Target, a GBD/FH3 domain-containing protein from Euteleostomi: MLYVDGMNGVINHNETIQWLYTLIGSKFRLVVKTALKLLLVFVEYTESNAPLLIQAVSTVDEKRGAKPWSNIMEILEEKDGVDTELLVYAMTLVNKVCLLC

Starting binder, a nanobody numbered sequentially along its chain: QVQLVESGGGLVQAGGSLRLSCAVSGRIHSIRTVGWFRQAPGKEREFVAGIIRFIDVPYVADSAKGRFTISRDNAKNSVYLQMDSLKPEDTALYYCAAASRGLGADIDRPEGFDYWGQGTQVTVSS

Structure prediction before any mutation:
Amino acid sequence: MLYVDGMNGVINHNETIQWLYTLIGSKFRLVVKTALKLLLVFVEYTESNAPLLIQAVSTVDEKRGAKPWSNIMEILEEKDGVDTELLVYAMTLVNKVCLLC
Amino acid sequence: QVQLVESGGGLVQAGGSLRLSCAVSGRIHSIRTVGWFRQAPGKEREFVAGIIRFIDVPYVADSAKGRFTISRDNAKNSVYLQMDSLKPEDTALYYCAAASRGLGADIDRPEGFDYWGQGTQVTVSS
Repeated sequence: MLYVDGMNGVINHNETIQWLYTLIGSKFRLVVKTALKLLLVFVEYTESNAPLLIQAVSTVDEKRGAKPWSNIMEILEEKDGVDTELLVYAMTLVNKVCLLC
Repeated sequence: QVQLVESGGGLVQAGGSLRLSCAVSGRIHSIRTVGWFRQAPGKEREFVAGIIRFIDVPYVADSAKGRFTISRDNAKNSVYLQMDSLKPEDTALYYCAAASRGLGADIDRPEGFDYWGQGTQVTVSS
């Protein structure tokens, strides 16, 4: 993921990635889609970013007592969802992260 | 340490349009989200629209979808609410609000917003 200029220039990737993952749990579809696309860009940018994403997701879900990757799994399990683009992004992210497991 | 000043309210006929402005000043680099809320007499403050700064993504309440558009101008540190097809039920005091901390997934709840303006009155007549 490209570092976003104008965010406090000292914000480390960990806080930003945690915030992006948190936003995926939002009820606002455009927010979810945009956050998910940014996480995909982040993971694709360099190999070492996948472990950082895994750590950030774990941190968020542990703090809230949720199962790991809950925000992504809910997208994959949505029965009435017909947003193919969102499903593709979610599946692609899961596949990319699992290649590093 | 963040100041928000709303403007652009007024009286308008049903079906008309208004554009609200929110000038943001102070320690603005810490702001993650700017939103608009409204409060009609005897009612609770309700979310209207917001914009997440660093991903530049707007989000809008169902009651405003298709009629209201939120945008920003980074050069002027301002956020705008364009209100079209106004109805008498849109009559309210409109507040600009900003959040400097993460809002969790519920990004439309007023409890997550740290800074509030004084409000600008919008009155829509029949």

All structures and binding effects described here were computed, and measurements could give different results.

## Candidate 1

The binder mutations I52M, F54S, I55F and Y59M, all in CDR2, put this candidate far behind the starting design in the prediction, with no reliable pose. The original residues had covered a largely hydrophobic target surface: I52 against L23 and V31, F54 against T16, W19 and L20, I55 against T34 and L38, and Y59 against F28 and V31. Losing two aromatic rings while reshaping both isoleucines may have spoiled that fit, but no single mutation could be blamed.

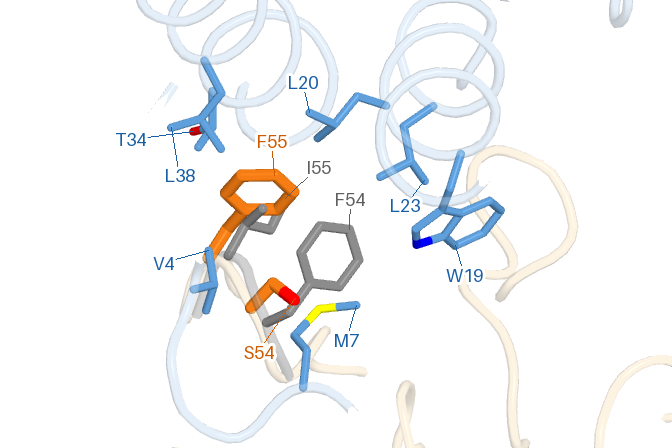
F54S and I55F overlaid on the earlier pose near target W19, L20, T34 and L38, with old side chains gray, new ones orange and target residues blue. Dashes in these pictures mark polar contacts in a single prediction; the text follows the consensus of the predictions, so the two can differ.

## Candidate 2

Combining I55Y and V57Y in CDR2 with G102I and D108S in CDR3 gave a candidate that came out far behind in the prediction. Its placement was uncertain. Binder I55 and V57 had lain against a target helix carrying L30, V31, T34 and L38, where two tyrosines may have been too bulky. Serine also removed the charge that paired binder D108 with target K27, whereas G102 had had no stable contact to lose.

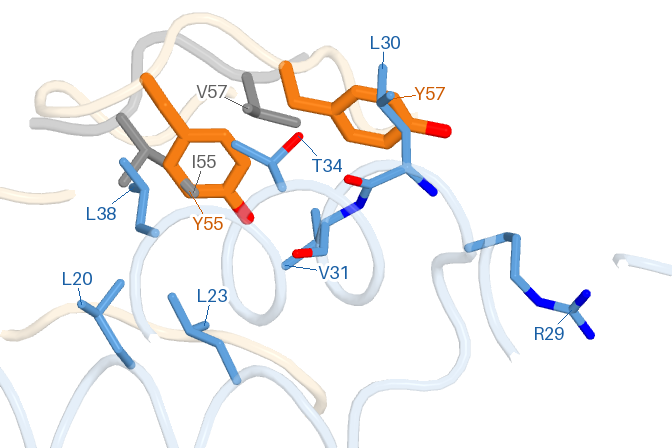
I55Y and V57Y overlaid on the earlier pose, with target L30, V31, T34 and L38.

## Candidate 3

With D108N alone, the binder fell far behind in the prediction, and no dependable complex emerged. Binder D108 had formed a salt bridge with target K27 and rested against F28. Asparagine is almost the same size as aspartate but neutral, so the negative charge was probably what this position needed.

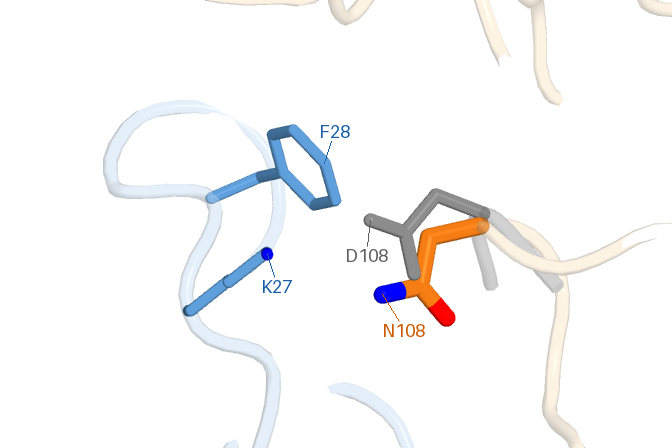
D108N overlaid on the earlier pose, with target K27 and F28.

## Candidate 4

The single mutation I55L left the binder about level with the starting design in the prediction. Leucine met target T34 and L38 just as isoleucine had, and binder I52 gained a contact with target W19. Either aliphatic shape appeared acceptable here, and the starting design was retained.

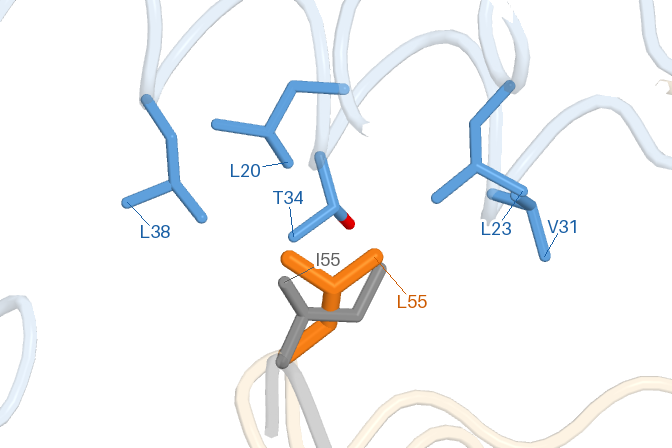
I55L with target L20, L23, V31, T34 and L38.

## Candidate 5

R32H in CDR1, together with F54I and I55L, came out ahead in the prediction and became the best design so far. Binder H32 kept the arginine's contact with target W19, while I54 touched only W19 of the phenylalanine's three partners. Binder L55 now lay against target V31, T34 and A35. Elsewhere, binder I52 reached target W19 and I107 reached L23, although V57 lost V31 and A105 lost G25.

Since I55L alone had made little difference, the gain presumably involved one or both of the other mutations, perhaps by letting the hydrophobic side chains settle differently.

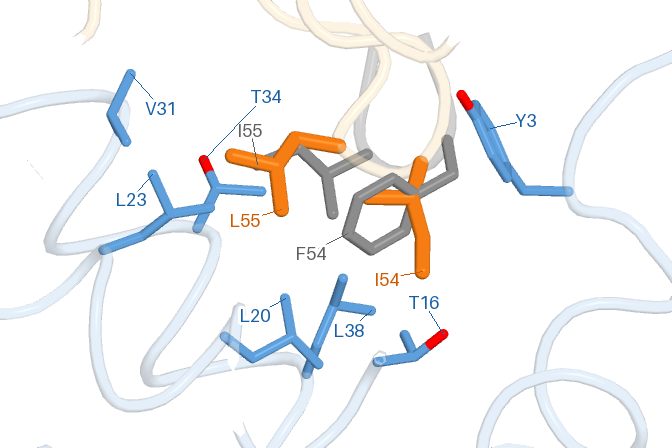
F54I and I55L with target T16, L20, L23, V31, T34 and L38.

## Candidate 6

I54G, V57G, P58R and G104T together finished far behind the best design so far in the prediction, without a trustworthy pose. The glycines removed side chains that had touched the target, I54 at W19 and V57 at L30 and T34, and probably loosened CDR2. Binder P58 had only grazed target L30, and G104 had grazed W19, T22 and L23, where a threonine might not have found room.

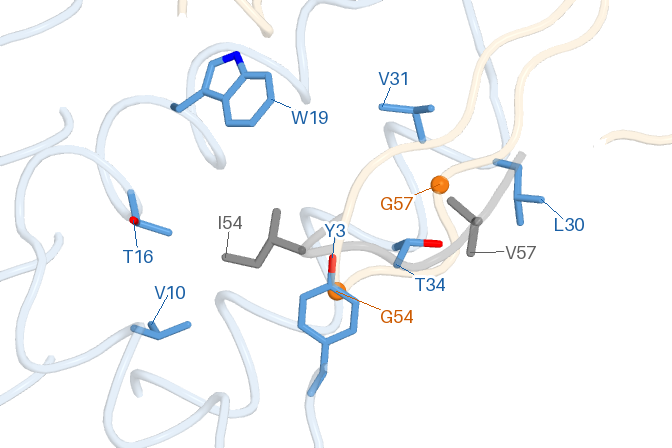
I54G and V57G overlaid on the earlier pose, with target W19, L30, V31 and T34.

## Candidate 7

The prediction placed L55Y, D56W, V57T and D108Y far behind and could not position the binder with confidence. The compact binder residues L55 and V57, which between them had covered target L30, V31, T34 and A35, became bulkier and more polar, respectively. D56 had made no lasting contact. Loss of the salt bridge from binder D108 to target K27 might have been enough by itself, judging from candidate 3.

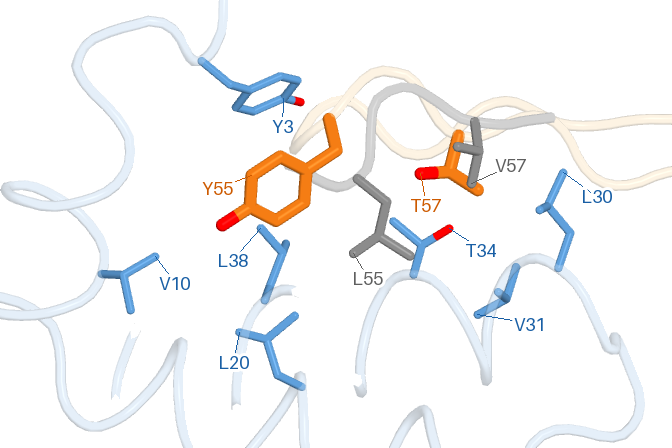
L55Y and V57T overlaid on the earlier pose, with target L30, V31, T34 and L38.

## Candidate 8

A candidate carrying L55H, V57L and L103P also came out far behind in the prediction, with its pose unresolved. Histidine brought a polar ring to the site facing target V31, T34 and A35, and leucine added bulk beside target L30 and T34. Proline replaced the CDR3 leucine that had leaned on target W19 and would have constrained the backbone. Any of these could have contributed.

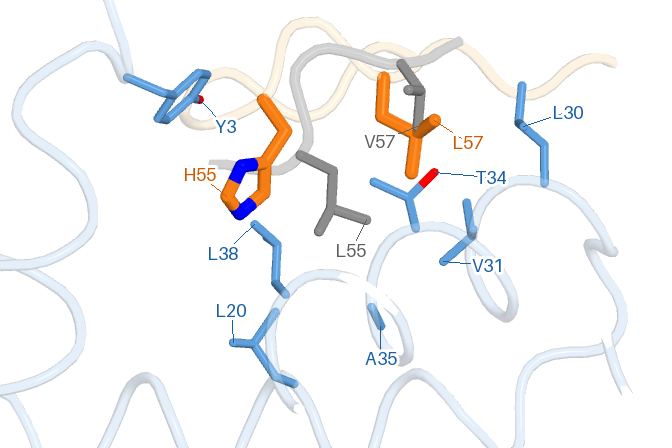
L55H and V57L overlaid on the earlier pose, with target L30, V31, T34 and A35.

## Candidate 9

L103K on its own dropped the binder far behind in the prediction. No convincing pose was found to show where the lysine went. Binder L103 had made a hydrophobic contact with target W19, and in this version of CDR3 a flexible, charged side chain apparently could not make up for it.

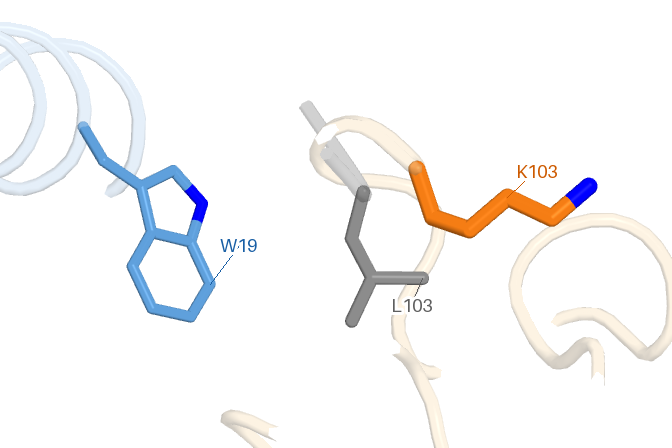
L103K overlaid on the earlier pose, with target W19.

## Candidate 10

P58S, A99D, L103K and A105P together moved ahead in the prediction, and all four were carried forward. Binder K103 gave up the leucine's contact with target W19 and formed a salt bridge with target E15. Binder P105 rested on target T22, where alanine had only brushed T22, G25 and S26. Binder S58 remained marginal at target L30, D99 came lightly against W19, and V57 regained V31.

The contrast with candidate 9 showed that the effect of L103K depended on the accompanying mutations. Proline may have shaped CDR3 so that the lysine could reach target E15, but this was not tested separately.

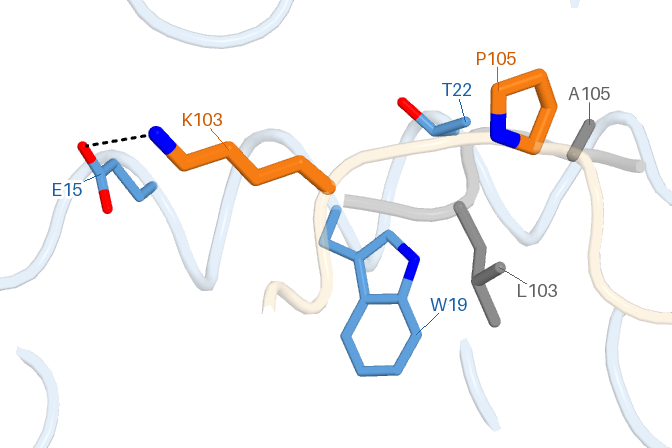
L103K and A105P with target E15, W19 and T22, the old binder overlaid on the new pose.

## Candidate 11

The mutation I107G left the candidate far behind in the prediction, with no well-defined placement. Binder I107 had spanned target L23, F28 and V31, anchoring CDR3 on the same patch that CDR2 used. Glycine would have vacated that hydrophobic site and made the loop more flexible.

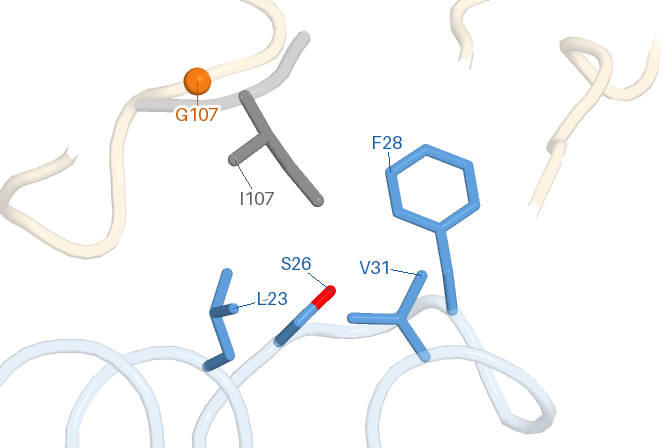
I107G overlaid on the earlier pose, with target L23, S26, F28 and V31.

## Candidate 12

H32K came out roughly even in the prediction and was not kept. Like histidine and arginine before it, the binder's lysine lay against target W19, suggesting some tolerance at this position. Binder L55 gained target L23 and P105 gained G25, while framework F47 lost F28 and both I52 and I54 lost W19.

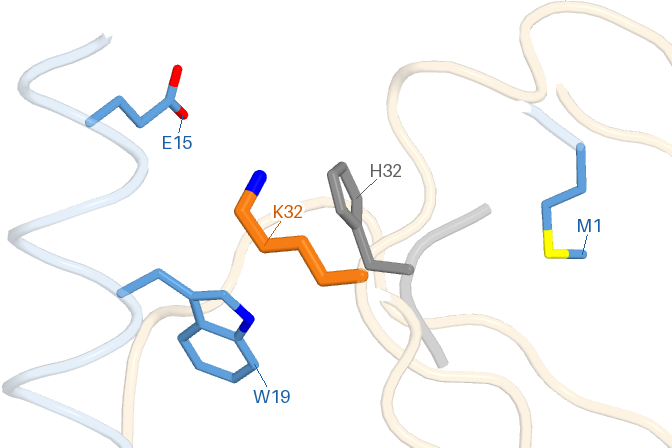
H32K with target M1, E15 and W19.

## Candidate 13

With R53K in CDR2, the binder came out ahead in the prediction and became the best design so far. Neither arginine nor lysine held a stable contact with the target, and the mutation preserved the positive charge. Binder I54 lost its contact with target W19, so the contacts did not explain the gain.

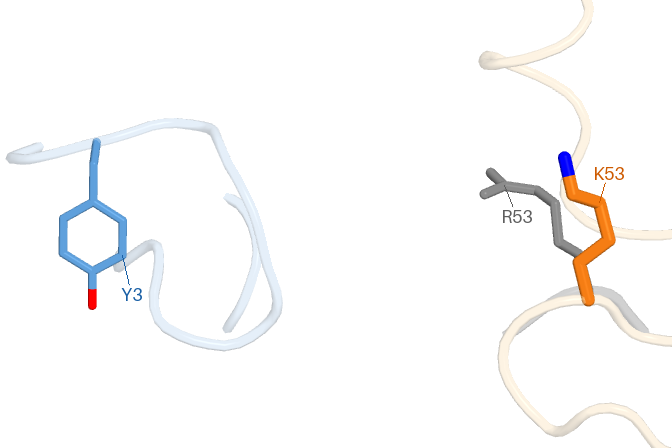
R53K with target Y3.

## Candidate 14

D99E fell behind in the prediction. Both acidic side chains made only glancing contact with target W19, but W19 lost its packing against binder I52 and its hydrogen bond to the backbone of binder G104. Binder L55 gained target L23. The extra methylene may have nudged CDR3 out of its favored arrangement around the tryptophan.

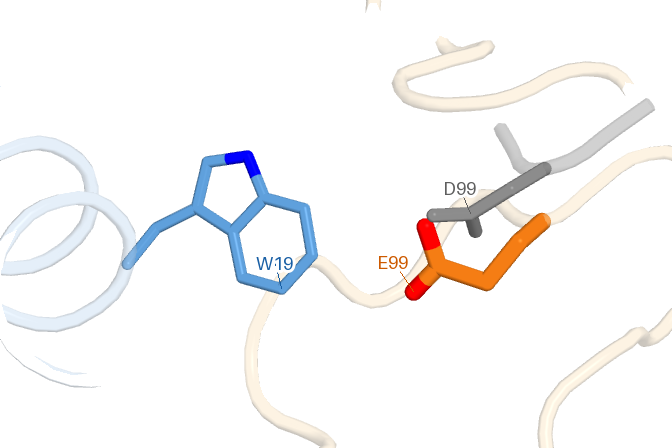
D99E with target W19.

## Candidate 15

The combination of Y59E, G102F and P105T ended far behind in the prediction. Binder E59 kept the tyrosine's contact with target F28 but not V31, and T105 lost the proline's hold on T22. Binder V57 also lost target V31, and I107 lost both L23 and V31.

There were new contacts as well. Binder F102 lay against target E15 and W19, where glycine had just grazed W19; L55 reached L23; and D106 formed hydrogen bonds with S26 and the K27 backbone. These mostly peripheral gains apparently did not offset the poorer coverage of target V31, which now had a charged residue nearby.

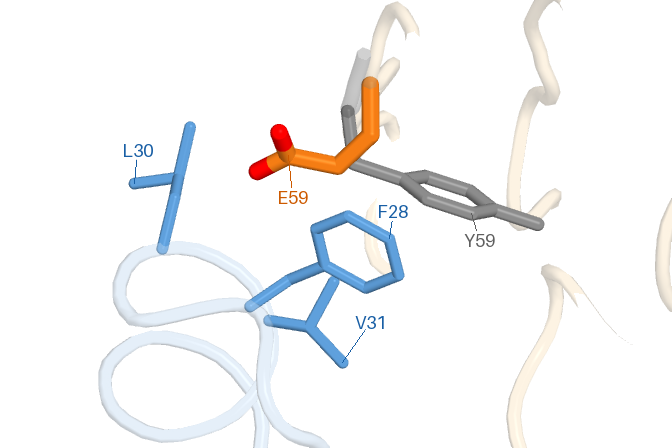
Y59E with target F28, L30 and V31.

## Candidate 16

L55V put the binder far behind in the prediction. In the best design so far, binder L55 reached target V31, T34, A35 and L38, whereas valine kept only T34 and A35. Binder I107 also lost target L23 and V31, and the G104 hydrogen bond to W19 disappeared, although I54 regained W19. A side chain one carbon shorter seemed unable to fill the site, with effects that spread to CDR3.

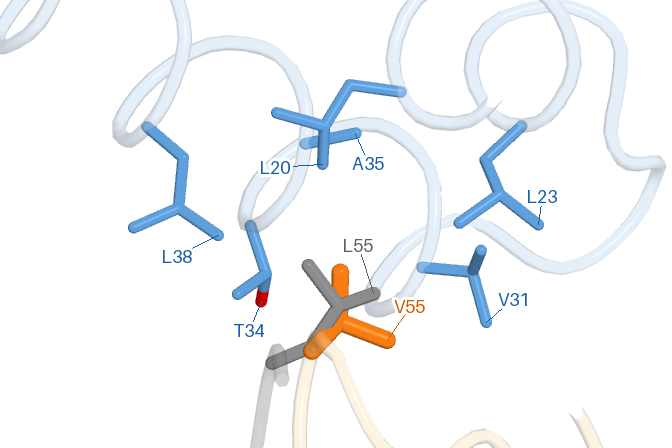
L55V with target L23, V31, T34, A35 and L38.

## Candidate 17

I107M came out behind in the prediction. The binder's methionine kept target L23 but lost F28 and V31. Binder I54 gained target L20 and L55 gained L23, but I52 and G104 lost their interactions with W19, and P105 lost T22. Methionine cost less than glycine had, suggesting that hydrophobic bulk helped but that branched isoleucine fitted the site better.

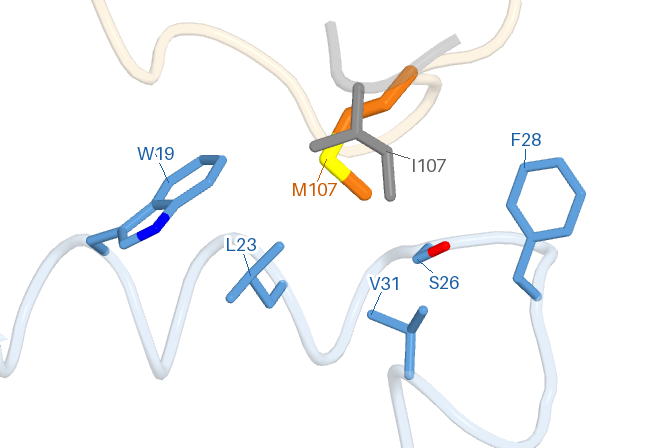
I107M with target W19, L23, F28 and V31.

## Candidate 18

With L55N, the candidate landed far behind in the prediction and had no reliable pose. Asparagine resembles leucine in shape, but it would have placed a polar amide against target V31, T34, A35 and L38. Burying that group on a mostly nonpolar surface was probably unfavorable.

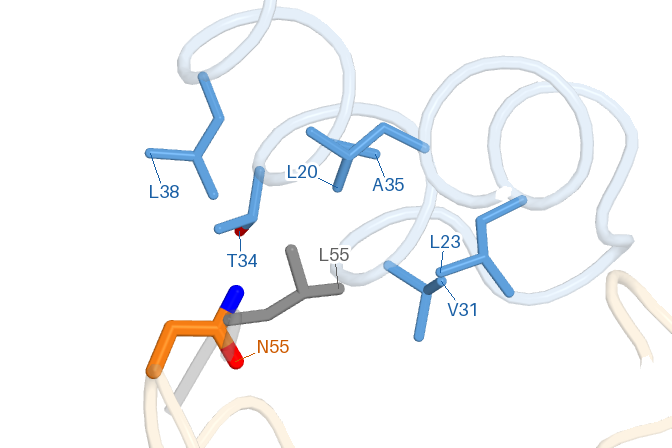
L55N overlaid on the earlier pose, with target V31, T34, A35 and L38.

## Final design and target preferences

Candidate 13 was the best overall, far ahead of the starting design in the prediction and with a confidently modelled interface. It carried R32H, R53K, F54I, I55L, P58S, A99D, L103K and A105P.

Final sequence: QVQLVESGGGLVQAGGSLRLSCAVSGRIHSIHTVGWFRQAPGKEREFVAGIIKILDVSYVADSAKGRFTISRDNAKNSVYLQMDSLKPEDTALYYCAADSRGKGPDIDRPEGFDYWGQGTQVTVSS

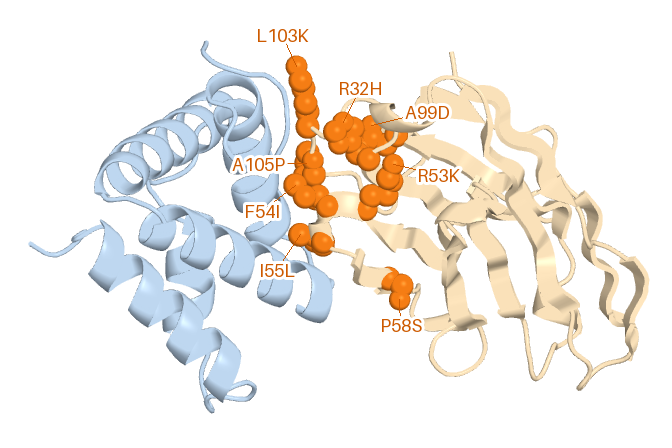
The final complex, with the target pale blue, the binder pale orange and side chains that differ from the start shown as orange spheres.

The predictions favored close hydrophobic coverage of target L23, F28, V31 and the helix face running to L38. At binder position 55, this meant leucine, or isoleucine in the starting design, rather than a shorter or polar residue; aromatic residues there appeared only in combinations that fell far behind. At position 107, isoleucine was preferred to methionine and especially to glycine. Aliphatic I52 and V57 and aromatic F47 and Y59 completed the binder's patch, although none was mutated alone.

Around this patch, the predictions favored a negative charge at binder position 108 for target K27. Target W19 was held by binder H32, I52 and the G104 backbone, with lysine also tolerated at 32 and aspartate preferred to glutamate at 99. Lysine was preferred to arginine at binder position 53 for no evident reason. Binder K103 and P105, the latter against target T22, were favored as part of a set with S58 and D99. The changes to avoid, according to the predictions, were neutralizing D108, introducing K103 alone, and shrinking or adding polarity to the side chains that cover target V31.